# Shaping a nanobody against a Streptomyces DUF6415 protein

The starting design is a nanobody that lays its three binding loops (CDRs) and part of its framework across a mostly helical surface. That surface belongs to a DUF6415 family natural product biosynthesis protein from an unclassified Streptomyces.

Target sequence: MQGTHRPPSVATVDLLTIRRAARHLVRPDDGPEALPPSAAELDQLMLQIPAHLGVLMSEVQRLAERFGEDSILGYGALVTVDGARKRLDVDPGPELLQRVVHARRLARSLQLLARYYEVLS

Starting nanobody: EVQLQASGGGLVRPGGSLRLSCAASGFTDEDALLMWVRQAPGKGLEWVSAISDFGDTTSYADSVKGRFTISRDNAKNTLYLQMNSLKPEDTAVYYCAKLDIGSGSKANVYWGQGTQVTVSS

Predicted starting complex, target first:
Amino acid sequence: MQGTHRPPSVATVDLLTIRRAARHLVRPDDGPEALPPSAAELDQLMLQIPAHLGVLMSEVQRLAERFGEDSILGYGALVTVDGARKRLDVDPGPELLQRVVHARRLARSLQLLARYYEVLS
Amino acid sequence: EVQLQASGGGLVRPGGSLRLSCAASGFTDEDALLMWVRQAPGKGLEWVSAISDFGDTTSYADSVKGRFTISRDNAKNTLYLQMNSLKPEDTAVYYCAKLDIGSGSKANVYWGQGTQVTVSS
């Protein structure tokens, strides 16, 4: 009797860890009651976020290229990867608020790429 | 229901300009990618341009870079394509499309009716 279940490909990219990191920056700060992260907390998140983006950008790009040039989903994924790359290249300046805004844009890119990764897989 | 309607097409001489509009109705979307797509006579679909929900990321096909400019007015839920230096090869039906990557690994694509652009001497 053979065992027949393989873990899904989602186990290859740790979406739980990635989403948790992003959530620290884009939690419902939709309300003013949520304080921005401290400079120290931001520094810790920024040790993680760019690497997470790199992983997802690479995987989403790879998956999107398999969809062919006529795929709206594949095209949208590639545009999203390009956007994330451009945001990674931005130097936000030295002020804490500017750095928080920048980090939040990266975190939103991470969340969106995670959704593309799931749809494309 | 989401509805998209492209307008502003017409007959123009080579070197001329047109501005296309796409009115969207039915809901607000923070993560939606908006796109212009065209179909020349007897050809498949060609991606022309895309703009992210907040307008911070734009993409253009190589064939239109420097000549076309995509923009959006989120207050009016309207997408625009400014087309300058038009060439006969730009002759096509132009469509706007919306790609919405929702939670739960779902992608929704919405298409509008197209508008004819004819570039002819």
């Amino acid at each position: 009797m053979q065992g027949t279940h393989r873990p899904p490909s989602v186990a290859t990219v740790d979406l739980l860890t990635i989403r948790r990191a992003a959530r620290h920056l884009v939690r419902p700060d939709d309300g003013p009651e949520a304080l921005p992260p401290s400079a120290a907390e931001l520094d810790q998140l920024m040790l993680q976020i760019p690497a997470h983006l790199g992983v997802l950008m690479s995987e989403v790009q790879r998956l999107a290229e398999r969809f062919g040039e006529d795929s709206i989903l594949g095209y949208g994924a590639l545009v999203t990867v390009d956007g994330a790359r451009k945001r990674l290249d931005v130097d936000p300046g030295p002020e804490l608020l500017q750095r928080v805004v920048h980090a939040r844009r990266l975190a939103r890119s991470l969340q969106l790429l995670a959704r593309y990764y799931e749809v494309l897989s | 229901e989401v509805q998209l309607q492209a307008s502003g097409g017409g007959l123009v001489r080579p070197g001329g300009s047109l501005r296309l509009s796409c009115a969207a109705s039915g809901f607000t979307d923070e993560d939606a990618l908006l796109m212009w797509v065209r179909q020349a006579p007897g050809k498949g679909l060609e991606w022309v341009s895309a703009i992210s929900d907040f307008g911070d990321t734009t993409s253009y096909a190589d064939s239109v870079k420097g000549r076309f400019t995509i923009s959006r007015d989120n207050a009016k839920n309207t997408l625009y394509l400014q087309m300058n230096s038009l060439k006969p090869e730009d002759t096509a039906v132009y469509y706007c499309a919306k790609l919405d990557i929702g939670s739960g690994s779902k992608a929704n694509v919405y298409w509008g009716q197209g508008t004819q652009v004819t570039v002819s001497s």

Every structure and binding effect here is computed, not measured. Numbering runs sequentially along each chain, without an antibody scheme.

The binder's L33, M35, W47 and L99 cover a patch around target I72, L73, Y75 and V79. Its D31 and D56 form salt bridges with target R115 and R87. Each trial mutates the working design, the best so far.

## CDR3 and CDR2 against the helices

If F54P and L99G go into the binder, is the complex more or less stable? Far less stable, the prediction says. The binder's F54 originally rests on target R108, and its L99 on target L73 and Y116. The variant has no reliable pose, perhaps because it gives up both bulky side chains.

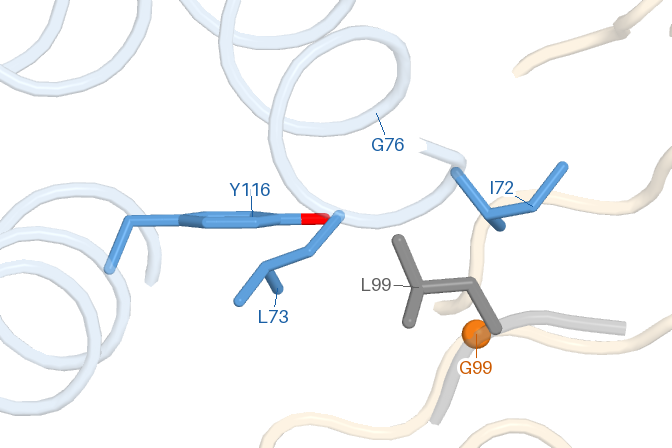
L99G near target I72, L73 and Y116, with the old side chain gray, the new orange and target residues blue. Only one of the repeated predictions is pictured each time, with dashes for its possible hydrogen bonds; the text follows the consensus of the predictions, so the two can differ.

How is binding affected by L99R with S105P? Very negatively, as modelled, and again no dependable pose emerges. Arginine brings charge to a greasy site, while proline constrains CDR3 where serine met target E118. Either could be responsible.

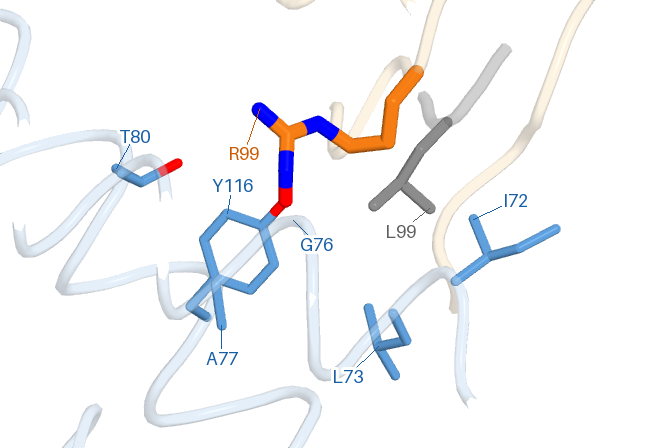
L99R among target I72, L73, T80 and Y116.

Does binding get worse or better with G102T? Better, by prediction, so this becomes the working design. Like glycine, threonine only grazes target R115, which leaves the gain unexplained locally. Elsewhere, binder D53 gains a salt bridge to target R87 and CDR2 reaches target R105, while binder D31 loses its bridge.

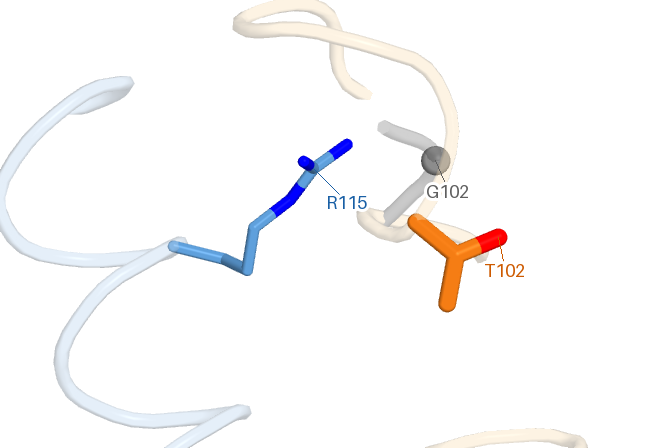
G102T beside target R115.

Would S52I, G55D, D100L and S103P make the complex more or less stable? More stable, as computed, and all four carry forward. Previously marginal positions engage: isoleucine meets target V79, aspartate takes over the salt bridge to target R87, and proline leans on target R115. Binder position 100 still makes no lasting contact, while binder D31 pairs with target R108 and R115. No single mutation can claim the credit.

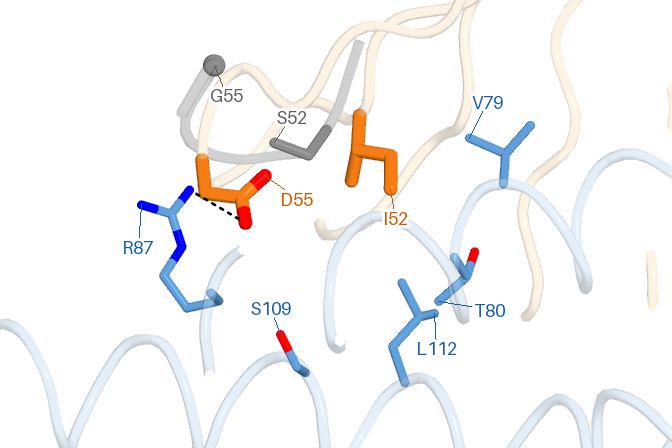
S52I and G55D with target V79, T80 and R87.

## The CDR1 and CDR3 contacts

What does I101V do to binding? Very little, in the prediction, so the working design stays. Valine preserves isoleucine's backbone hydrogen bond to target R115 and its packing against target R115 and Y116. An added contact with target V119 brings no evident benefit.

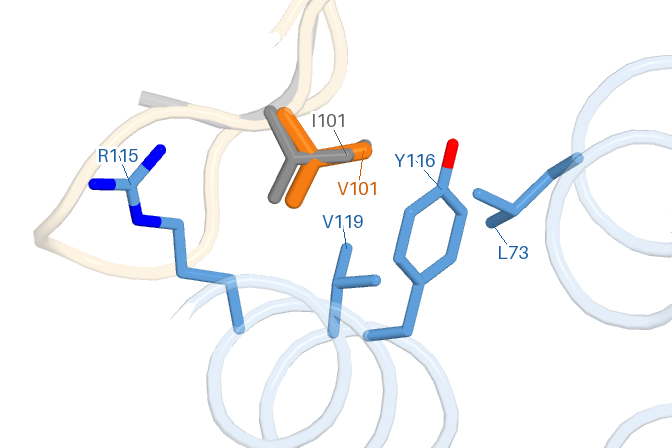
I101V near target R115, Y116 and V119.

Is binding worse or better with L33S, I101V, S105G and K106Q? Worse, the modelling suggests. Serine surrenders leucine's packing against target G76 and V79, and glycine loses a hydrogen bond to target E118. Binder position 106 stays peripheral, but binder W47 releases the target's E69 to S71 loop. Since I101V alone is neutral, the other mutations are likelier causes.

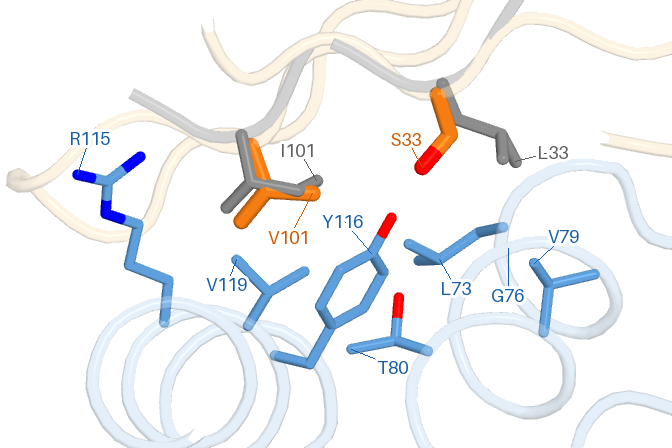
L33S and I101V with target G76, V79, R115 and Y116.

With L33V and I101V, is the complex more or less stable? Its predicted stability is about the same, and neither is kept. Binder V33 leaves target G76 but holds target V79, which may be enough hydrophobic contact. Binder W47 again loses its hydrogen bond to target E69, so that bond appears dispensable here.

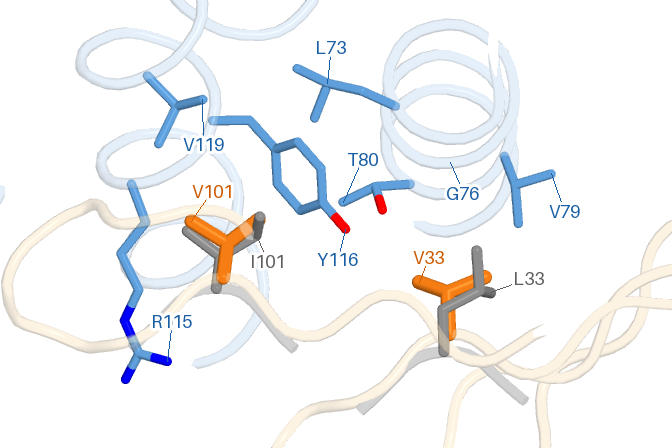
L33V and I101V with target V79, T80, R115 and Y116.

How does binding respond to K106N? Hardly at all, as computed, and the lysine stays. Both side chains merely brush target V119, so there seems little to gain or lose.

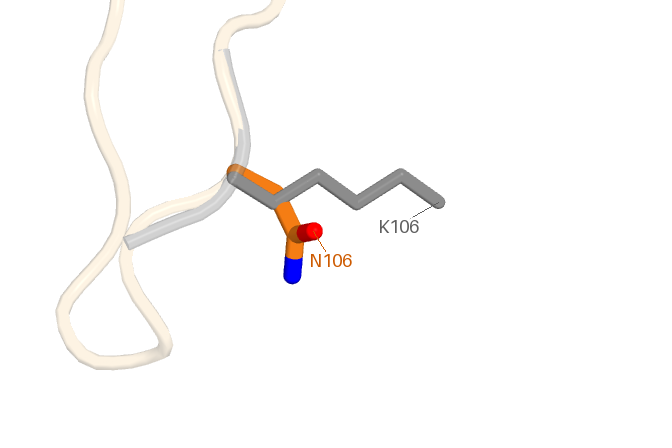
K106N, with no target residue near enough to draw.

Do L33Y, F54L, I101L and P103Y make binding worse or better? Much worse, by prediction. The tyrosines form hydrogen bonds to target T80 and R115, respectively. However, binder L101 lacks the backbone bond to target R115, and target R108 loses both the phenylalanine's packing and its bridge to binder D31. Those losses may outweigh the additions.

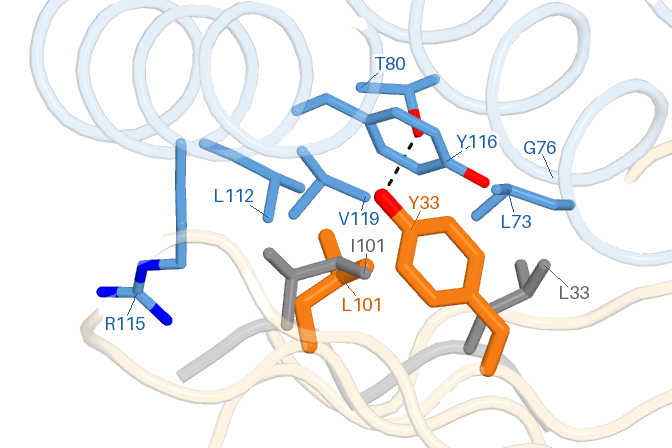
L33Y and I101L with target T80, L112, R115 and Y116.

## Around the target's V79 and arginines

If the binder takes D31Y and D55G, does the complex gain or lose stability? Neither, as modelled, so the working design stands. Tyrosine trades bridges to target R108 and R115 for packing on the former and a hydrogen bond to target Q111. Glycine lets go of target R87, but binder D56 now pairs with target R87 and R105, plausibly compensating.

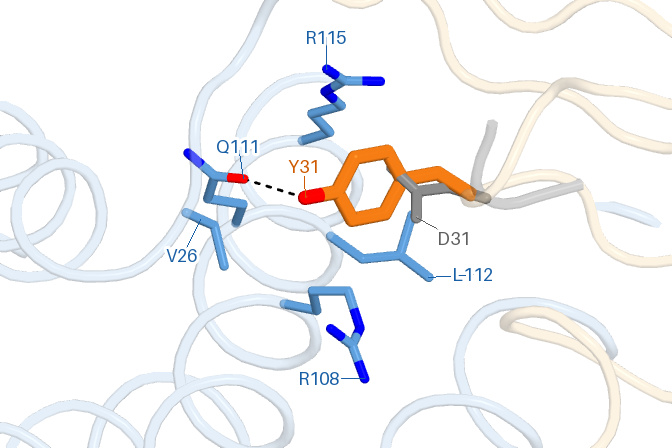
D31Y among target R108, Q111, L112 and R115.

How do I52L and I101V affect binding? No real change is expected, and the pair is set aside. Leucine sits more loosely than isoleucine against target V79, while valine maintains the contacts with target R115 and Y116. Close packing at binder position 52 appears optional.

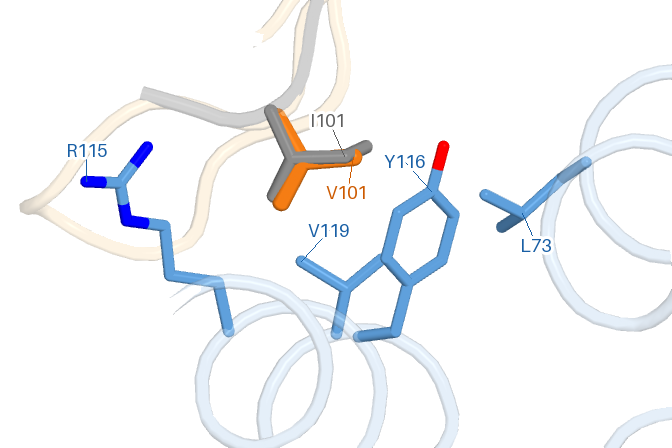
I101V beside target L73, R115 and Y116.

Is the variant with L33W and I101V a worse or better binder? A better one, in the prediction, and it becomes the working design. Tryptophan leaves target G76, retains target V79, and adds packing and a hydrogen bond at target T80. Valine again reaches target V119.

Because I101V alone changes little, tryptophan probably drives the gain: its broad ring and NH donor suit a mixed greasy and polar surface. The hydrogen bond is no guarantee, since tyrosine makes one too in a combination that fares badly.

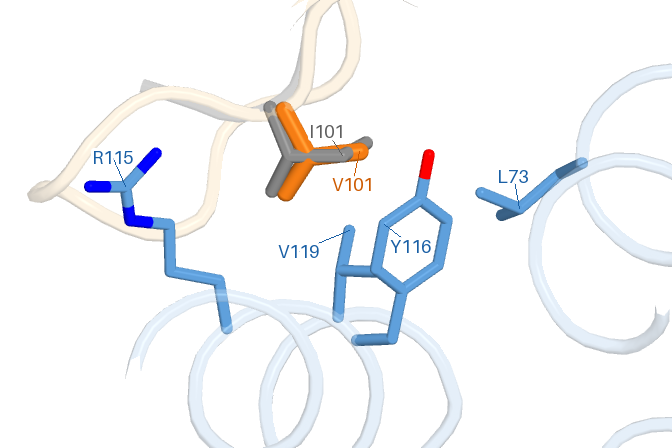
I101V with target R115, Y116 and V119.

Would E30R, I52V, F54H and T57R leave the complex more or less stable? Far less stable, as computed, with no trustworthy pose. Beforehand, binder E30 pairs with target R108, binder T57 hydrogen-bonds to target R87, and binder F54 lies against both. Placing arginines opposite arginines probably causes repulsion, though the mutations are not tested separately.

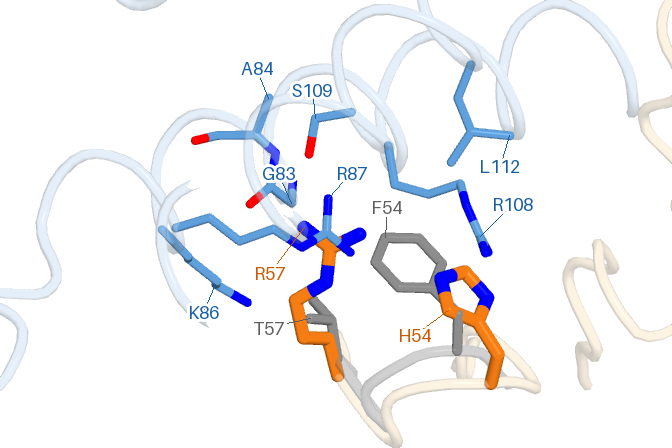
F54H and T57R, laid onto the earlier design's pose, near target K86, R87 and R108.

What happens to binding with D55F, K98N, L99I and P103F? It is predicted to suffer badly, and the new contacts are too uncertain to read. The mutations remove the charge facing target R87, reshape the leucine against target I72, L73 and Y116, and replace the proline on target D29 and R115. Any of these could matter, as could losing the barely engaged lysine.

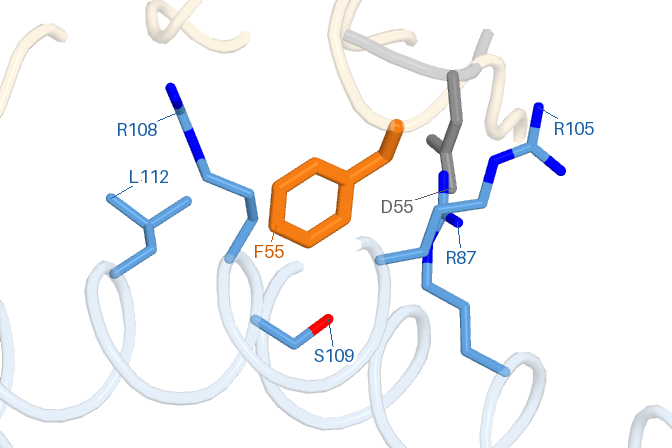
D55F near target R87, R105 and R108.

Does binding worsen or improve with E30S, D31R, A50I and A97P? It worsens sharply in the modelling, which cannot place the binder reliably. Both acids that paired with target R108 disappear, one becoming positive. Isoleucine might also crowd target Y75 where alanine fitted, and proline might distort the base of CDR3.

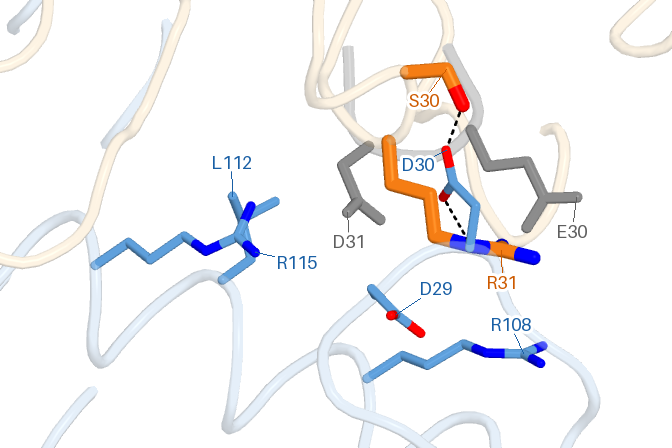
E30S and D31R near target D29, R108 and R115.

## What this target wants from a binder

The best design overall carries L33W, S52I, G55D, D100L, I101V, G102T and S103P. It is predicted to bind far better than the start, with a confidently modelled interface.

Final nanobody: EVQLQASGGGLVRPGGSLRLSCAASGFTDEDAWLMWVRQAPGKGLEWVSAIIDFDDTTSYADSVKGRFTISRDNAKNTLYLQMNSLKPEDTAVYYCAKLLVTPGSKANVYWGQGTQVTVSS

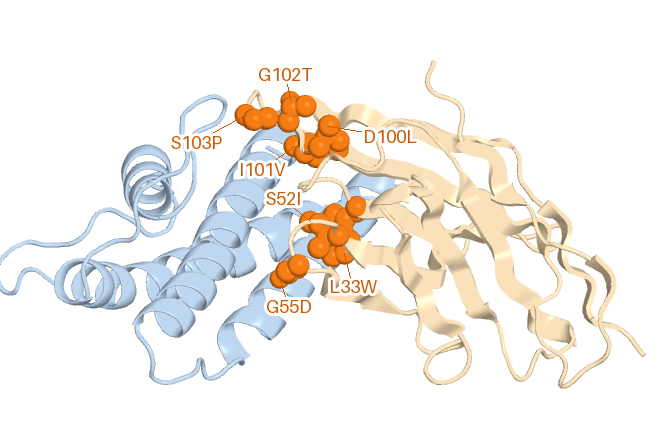
The final complex, with the target pale blue, the binder pale orange and side chains that differ from the start as orange spheres.

The predictions favor a hydrophobic center, with binder M35, W47 and L99 covering the target's I72, L73 and Y75, and binder W33 spanning target V79 and T80. At binder position 101, valine or isoleucine preserves the backbone bond to target R115.

Around that center, they favor acids at binder positions 30, 31 and 55 or 56, plus phenylalanine at 54, facing target R87, R108 and R115. Individual salt bridges appear negotiable when other contacts compensate.

They argue against adding positive charge opposite those arginines, replacing binder L99 or F54, or making binder position 33 small and polar. Each warning comes from combined mutations, so the blame on any one remains an inference.